Scientist: The target is an AB hydrolase-1 domain-containing protein from the Terrabacteria group.

Target sequence: MRTVISKDGTPIAFDQSGQGPALILVAGALCSRLSWSGPELAKLLAPYFTVYNYDRRGRGDSGDTRPYAVMREIEDIEVLIDEAGGSAYLYGHSSGLLLLLKQP

Starting minibinder: MLIAEVTKPNGEIFRYTADEIREDLKEPNLTPEERIILEVLLFKMKKYPGGVEEYSLQANDDKKKGVVRTYHLRIYDPDN

Backbone model:
Amino acid sequence: MRTVISKDGTPIAFDQSGQGPALILVAGALCSRLSWSGPELAKLLAPYFTVYNYDRRGRGDSGDTRPYAVMREIEDIEVLIDEAGGSAYLYGHSSGLLLLLKQP
Amino acid sequence: MLIAEVTKPNGEIFRYTADEIREDLKEPNLTPEERIILEVLLFKMKKYPGGVEEYSLQANDDKKKGVVRTYHLRIYDPDN
Repeated sequence: MRTVISKDGTPIAFDQSGQGPALILVAGALCSRLSWSGPELAKLLAPYFTVYNYDRRGRGDSGDTRPYAVMREIEDIEVLIDEAGGSAYLYGHSSGLLLLLKQP
Repeated sequence: MLIAEVTKPNGEIFRYTADEIREDLKEPNLTPEERIILEVLLFKMKKYPGGVEEYSLQANDDKKKGVVRTYHLRIYDPDN
């Protein structure tokens, strides 16, 4: 487990595995990085990608900074992209990922 | 039989069975997007819980900063 600091100072916990182009896994509602298929998907894709499976703010080992906003979650993903070298694929369940990334 | 549906960034929709995905995974020149989509869809089809399952993949446009290419992914059983 590693941690990065988001723009507002919130620590964001993640696991990193594999080698290759960066892929960030975004958990759906009510999930930590360990309570969904994220670890299994990371193992499956690690031969082809550097896979980042993180705890969204307020979950698992990540910090919990209020007030919550979609922009704060976008900032968390941006700092993970920076950690990954500046670009990454994003994969997630539509109920979570699409809502987060509709706010450019 | 389960169907995996891929909506490409240009709006085109393609549908696959698990067997078709397994055959496509044998191709030597899959793009990164194709690798992610096919592997994830096959994995999720094996663990299909029922109903309609929806997922997304996003990648940045190499030529236009700040623009993402989005693939929409669905898994369902048209016989139920």

All the structures and binding effects we discuss are computed, not measured.

Tell me whether mutating binder leucine 73 to isoleucine gains or loses affinity. The leucine only grazes target Tyr91.

Colleague: It loses a great deal of predicted affinity, and no reliable binding pose emerges. So faint a contact doesn't explain that; the branching of isoleucine may disturb the binder's own packing.

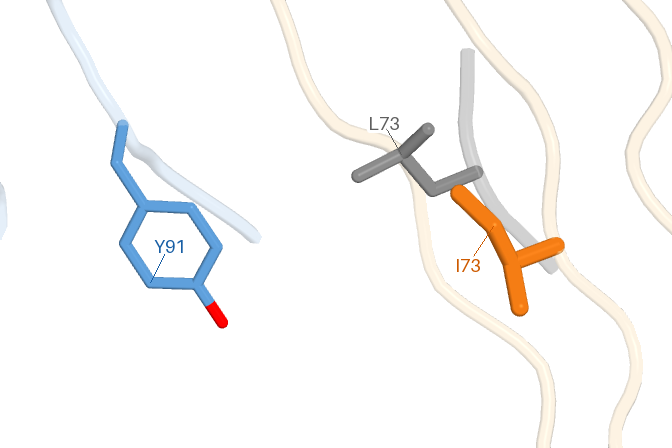
Leucine 73 to isoleucine near target Tyr91, with the old side chain gray, the new one orange and target residues blue. Here and below, any dashes link polar atoms that lie close in one sampled model; only those that persist from model to model count as bonds in the text.

Scientist: Does alanine 59 to glutamine weaken or strengthen the grip? The alanine, in the binder's third strand, rests on target Tyr89.

Colleague: It strengthens the predicted grip, and this variant becomes the reference. Gln59 still lies against Tyr89, perhaps covering more of the ring with its longer side chain.

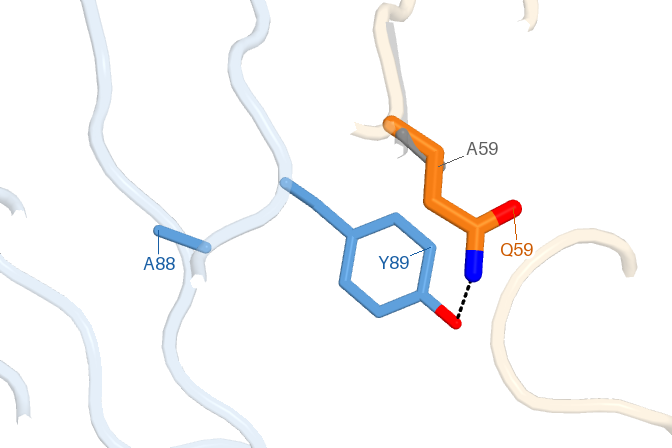
Alanine 59 to glutamine, with target Ala88 and Tyr89.

Scientist: Do lysine 44 to serine, glutamate 53 to glutamine and glutamine 59 to methionine together push affinity up or down? The old residues respectively hydrogen-bond to target Ser37, brush His93 and lean on Tyr89.

Colleague: Neither direction, by the predictions, so the reference stays. Binder Ser44 has no lasting contact, while Gln53 and Met59 keep the old partners. The Ser37 bond seems dispensable, though the mutations could offset each other.

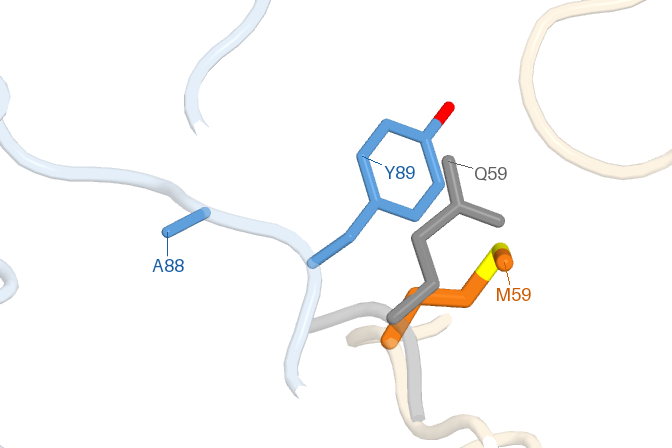
Glutamine 59 to methionine, with target Ala88 and Tyr89.

Scientist: Binder Ser56 pairs its backbone with target Gly92. Does the serine 56 to arginine variant gain or lose affinity?

Colleague: Neither; computed affinity is about the same, and it isn't kept. Arg56 retains the pairing and reaches target Leu97. A backbone bond can probably accommodate quite different side chains here.

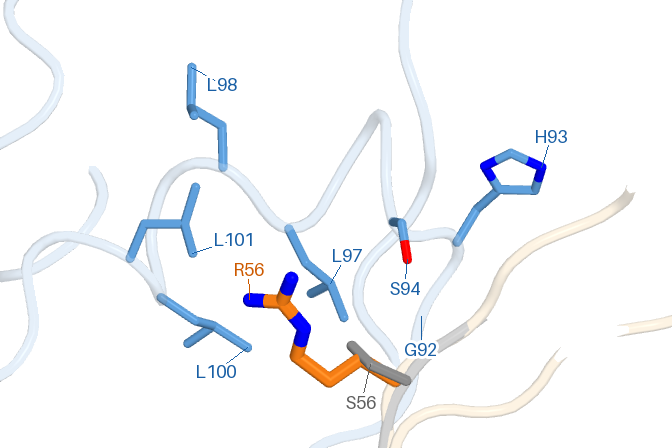
Serine 56 to arginine, with target residues including Gly92 and Leu97.

Scientist: What happens to the grip with phenylalanine 43 to leucine, glutamate 53 to glycine and glutamine 58 to glutamate? The phenylalanine, in the second helix, covers target Ser37, Glu40, Leu41 and Leu44. The glutamate skims target His93, and the glutamine bonds to the backbones of target Leu90 and Leu98, also resting against the latter.

Colleague: The modelled grip weakens sharply. Leu43 misses target Ser37, Gly53 has no stable contact, and Glu58 keeps target Leu90 but trades Leu98 for Leu101. Reduced helix coverage or the lost hydrogen bond could be responsible, but neither is isolated.

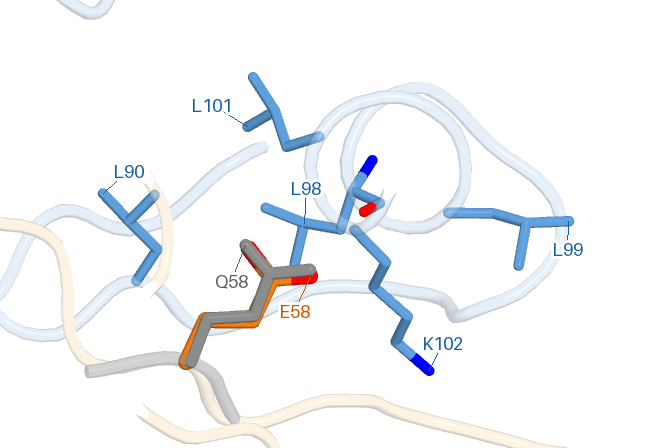
Glutamine 58 to glutamate, with target residues including Leu90, Leu98 and Leu101.

Scientist: Does glutamate 33 to asparagine move affinity up or down? This second-helix glutamate lies against target Tyr89.

Colleague: Far down, in the prediction, with no dependable placement of the binder. Asparagine may be too short to reproduce glutamate's fit against the tyrosine.

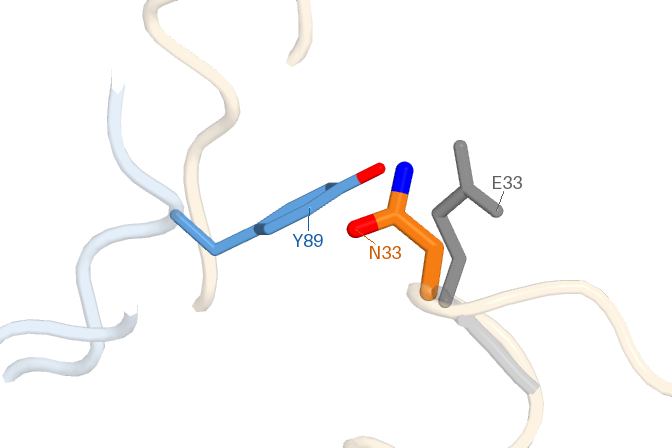
Glutamate 33 to asparagine, with target Tyr89.

Scientist: Tell me whether glutamate 54 to leucine gains or loses affinity. The glutamate's backbone bonds to that of target Ser94.

Colleague: It loses heavily in predicted affinity. Leu54 lacks that bond and only brushes target His93 and Ser94. A greasy side chain probably suits this polar spot poorly.

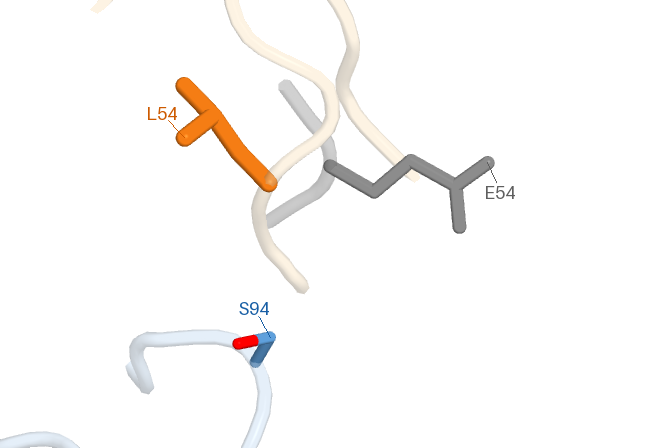
Glutamate 54 to leucine, with target Ser94.

Scientist: Would proline 32 to methionine weaken or strengthen the hold? The proline, in the second helix, nestles against target Phe49 and Tyr89.

Colleague: It greatly weakens the computed hold. Met32 keeps both partners and adds target Pro21, but binder Ile36 loses target Leu23. The longer side chain may unseat the neighboring helix contacts in this setting.

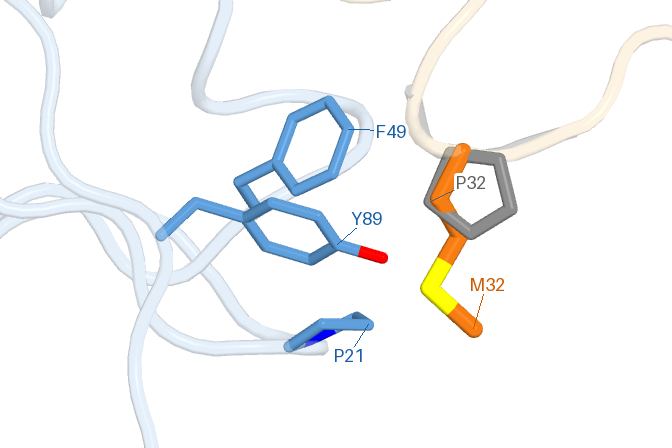
Proline 32 to methionine, with target Pro21, Phe49 and Tyr89.

Scientist: Which way does affinity go with glutamate 33 to tyrosine, lysine 44 to phenylalanine and leucine 57 to arginine? The glutamate and leucine touch target Tyr89, and the lysine bonds to target Ser37.

Colleague: Predicted affinity falls steeply, and no convincing complex forms. Two bulky rings and a new charge might crowd the interface, but I can't single out one mutation.

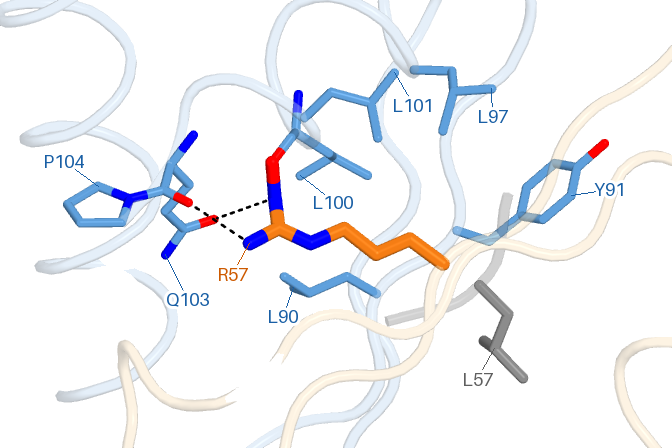
Leucine 57 to arginine, with target residues including Leu90, Tyr91 and Leu100.

Scientist: Does glutamate 33 to methionine, again at the contact with target Tyr89, gain or lose affinity?

Colleague: It loses much of its modelled affinity. Met33 still meets Tyr89, but binder Leu57 no longer does. Alongside the asparagine result, this suggests that glutamate's reach and polar tip both matter.

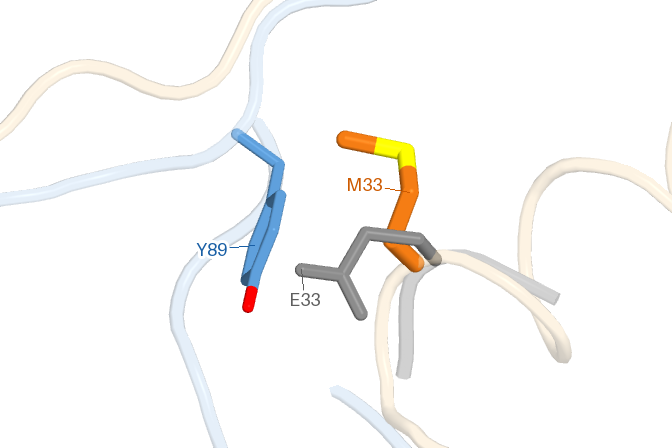
Glutamate 33 to methionine, with target Tyr89.

Scientist: Do arginine 35 to lysine, phenylalanine 43 to asparagine and glutamate 54 to aspartate loosen or tighten the grip? On the target, the arginine contacts Tyr48 and Phe49, the phenylalanine covers the helix around Leu41, and the glutamate pairs with Ser94.

Colleague: They loosen the predicted grip markedly. Lys35 and Asp54 keep those partners. Asn43 bonds to target Glu40 but leaves Ser37, and binder Glu39 loses target Leu44. Poorer packing along that helix is plausible, although three mutations blur the cause.

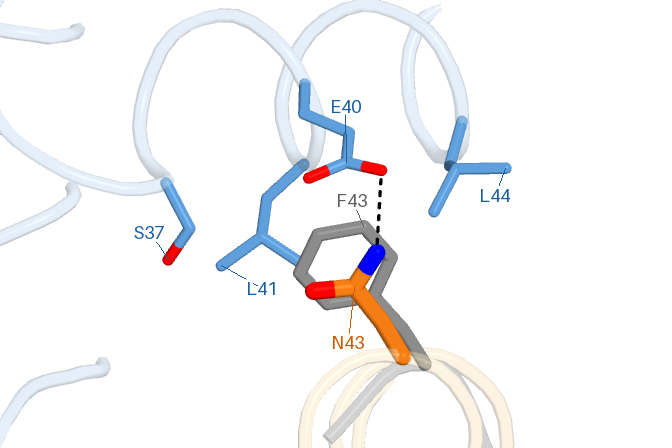
Phenylalanine 43 to asparagine, with target Ser37, Glu40, Leu41 and Leu44.

Scientist: Does lysine 44 to glutamine alone push affinity up or down? The lysine hydrogen-bonds to target Ser37.

Colleague: Up, as computed, making this the new reference. Gln44 bonds to target Tyr91 instead. A shorter, neutral amide may fit beside that ring better than a charged lysine.

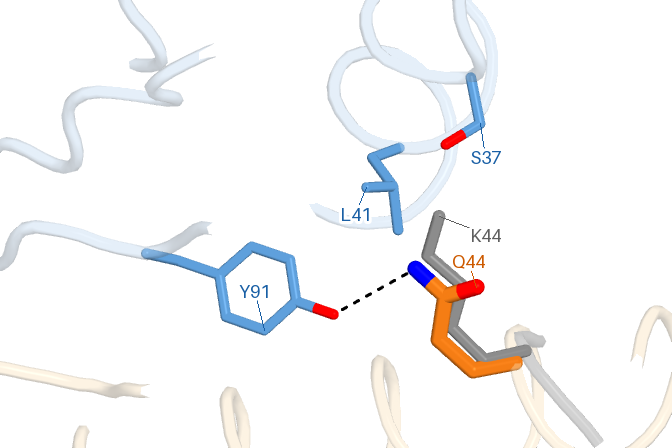
Lysine 44 to glutamine, with target Ser37, Leu41 and Tyr91.

Scientist: Starting from that bond to target Tyr91, is glutamine 44 to isoleucine a gain or a loss?

Colleague: A large predicted loss. Ile44 hardly reaches Tyr91, and its side chain cannot hydrogen-bond. The position appears to prefer a polar residue.

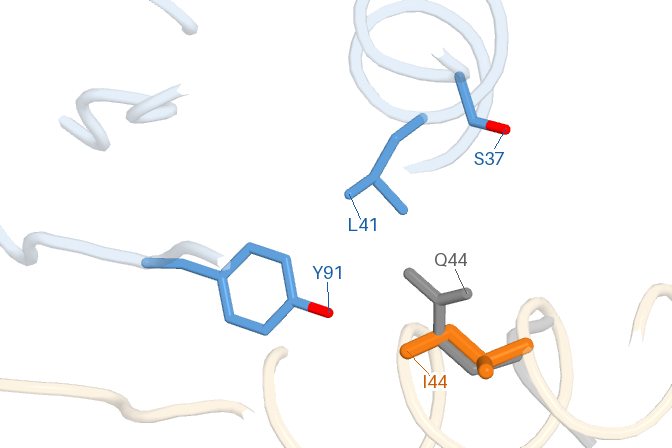
Glutamine 44 to isoleucine, with target Ser37, Leu41 and Tyr91.

Scientist: How does the grip respond to proline 32 to methionine, phenylalanine 43 to lysine and aspartate 62 to leucine? The proline meets target Phe49 and Tyr89, the phenylalanine covers the target helix, and the aspartate sits near target Asp82, another negative charge.

Colleague: The expected grip is essentially unchanged, so the reference stands. Met32 adds target Pro21, and Lys43 forms a salt bridge with target Glu40. Leu62 settles against target Glu78, Ile81 and Asp82 and pairs with the Gly86 backbone. Since Met32 alone is costly, the salt bridge or the leucine's packing and relief of repulsion may compensate.

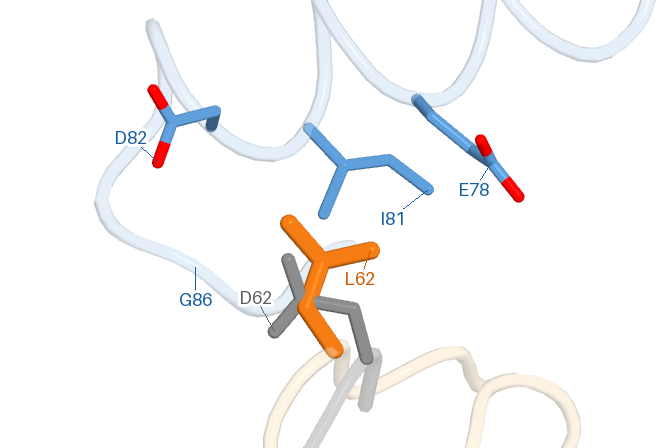
Aspartate 62 to leucine, with target Glu78, Ile81, Asp82 and Gly86.

Scientist: Binder Lys47 makes a salt bridge with target Glu40. Does lysine 47 to glutamate send affinity up or down?

Colleague: Neither direction, the prediction suggests, and it isn't carried forward. Glu47 makes no persistent target contact. The bridge probably contributes little, as is common for charges exposed to water.

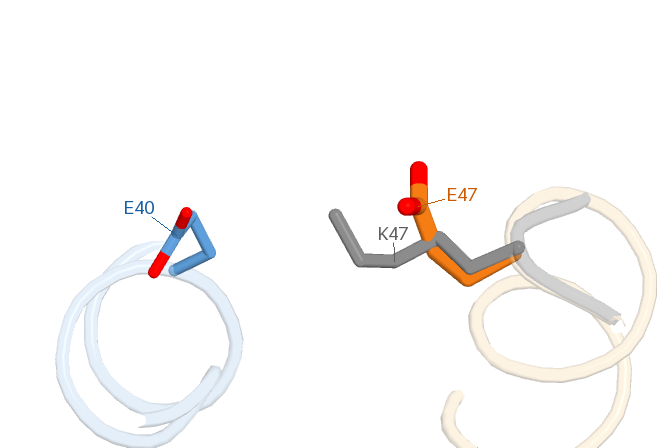
Lysine 47 to glutamate, with target Glu40.

Scientist: Tell me whether aspartate 24 to methionine, glutamine 58 to leucine and aspartate 61 to glutamine gain or lose affinity together. Asp24, in the first helix, has no regular target partner. Gln58 pairs with target Leu90 and touches Leu101, while Asp61 rests on target Ser87.

Colleague: They gain predicted affinity, and all three enter the reference. Met24 remains uninvolved and Leu58 makes only glancing contacts. Gln61 pairs with the target's Ala88 backbone, bonds to Gln103 and lies against Ile81 and Leu90.

The pose shifts, too: binder Leu57 now pairs with target Gly92, while the salt bridge to target Glu40 and the backbone bond to target Ser94 disappear. The realigned strand may fit better, but no single mutation can take the credit.

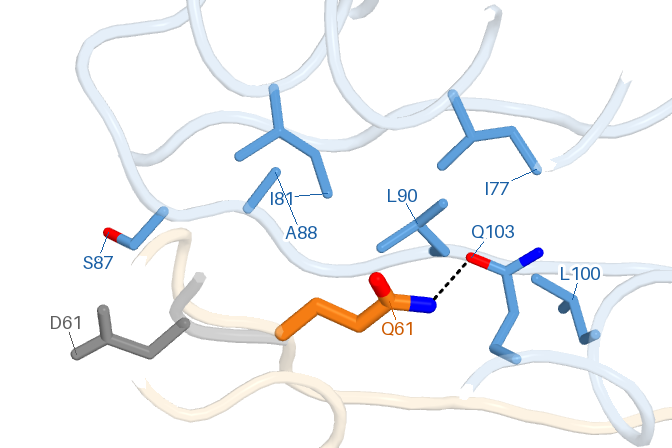
Aspartate 61 to glutamine, with target residues including Ile81, Ala88, Leu90 and Gln103.

Scientist: Do isoleucine 36 to tyrosine, leucine 57 to threonine and leucine 58 to aspartate weaken or strengthen the grip? Ile36 sits among target Leu23, Phe49 and Tyr89. Leu57, besides its pairing, contacts target Leu97, Leu100 and Leu101, and Leu58 skims the target strand.

Colleague: They weaken the modelled grip severely, leaving no trustworthy pose. Crowding at position 36 or polar groups facing the target's leucines could each contribute.

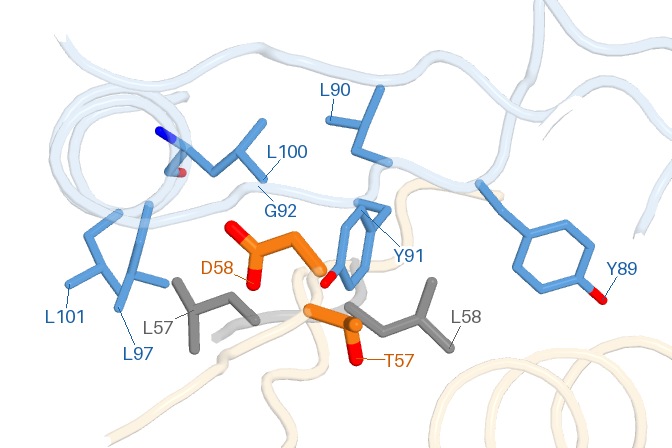
Leucine 57 to threonine and leucine 58 to aspartate, with target Tyr89 through Gly92, Leu97, Leu100 and Leu101.

Scientist: Does glycine 66 to tyrosine raise or lower affinity? The glycine, in the fourth strand, just brushes target Pro104.

Colleague: It lowers computed affinity substantially. Tyr66 bonds to target Glu78, but binder Glu33 loses target Tyr89 and binder Ser56 loses target His93. Accommodating the ring may pull other contacts apart.

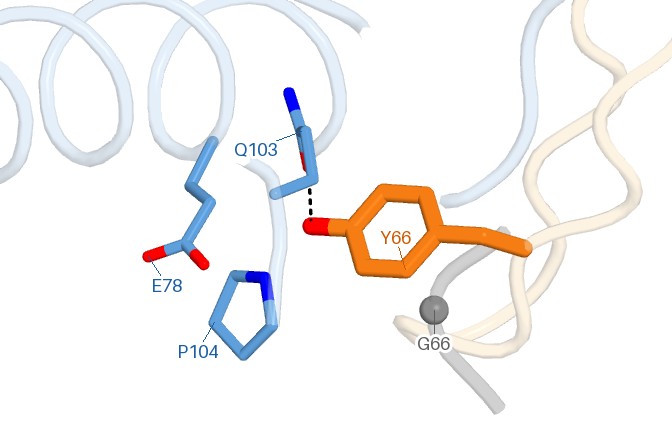
Glycine 66 to tyrosine, with target Glu78, Gln103 and Pro104.

Scientist: Does arginine 35 to lysine by itself gain or lose affinity? The arginine lies across target Tyr48 and Phe49.

Colleague: Neither; predicted affinity holds about level, and the reference stays. Lys35 touches both rings, presumably through a similar hydrocarbon stem. Some contacts with target Gln103 and Pro104 lapse elsewhere, at no evident cost.

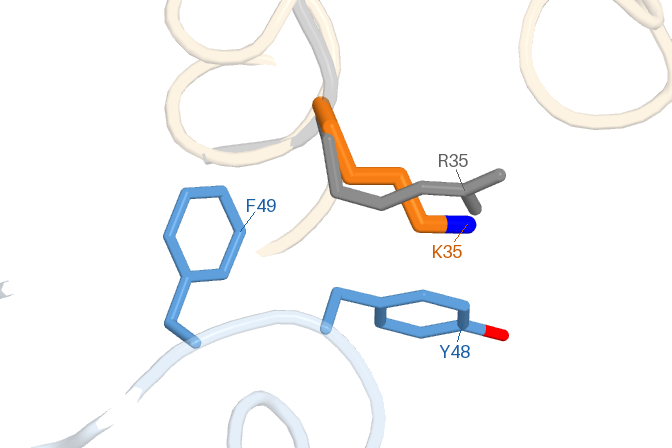
Arginine 35 to lysine, with target Tyr48 and Phe49.

Scientist: Which design is best overall?

Colleague: The one carrying aspartate 24 to methionine, lysine 44 to glutamine, glutamine 58 to leucine, alanine 59 to glutamine and aspartate 61 to glutamine. It is predicted to bind far better than the start, with a confidently modelled interface.

Final sequence: MLIAEVTKPNGEIFRYTADEIREMLKEPNLTPEERIILEVLLFQMKKYPGGVEEYSLLQNQDKKKGVVRTYHLRIYDPDN

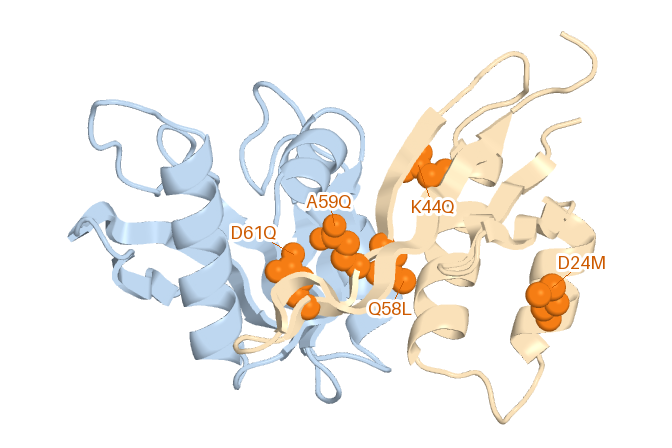
The final complex, with the target pale blue, the binder pale orange and side chains that differ from the start as orange spheres.

Scientist: What does this target want from a binder?

Colleague: The predictions favor a strand paired along the target's own, with a helix packed alongside. Binder Leu57, Gln59, Gln61 and Lys63 make backbone bonds to target Gly92, Leu90, Ala88 and Gly86, respectively. Their side chains match the surroundings: a hydrophobic one at 57 among the target's leucines, long amides at 59 and 61 that both pack and hydrogen-bond, and a positive charge at 63 beside target Asp82.

On the binder helix, they favor Pro32 and Ile36 against target Phe49 and Tyr89, glutamate at 33 bonding to that tyrosine, and arginine or lysine at 35. Phenylalanine at 43 covers the target helix, though its replacements appear only in combinations. Glutamine is preferred at 44, even though its bond to target Tyr91 is not among the final contacts.

They argue against hydrophobic replacements at binder positions 33, 44 and 54, isoleucine at 73, and added bulk on its own at 32 or 66, where a new contact comes with the loss of established ones.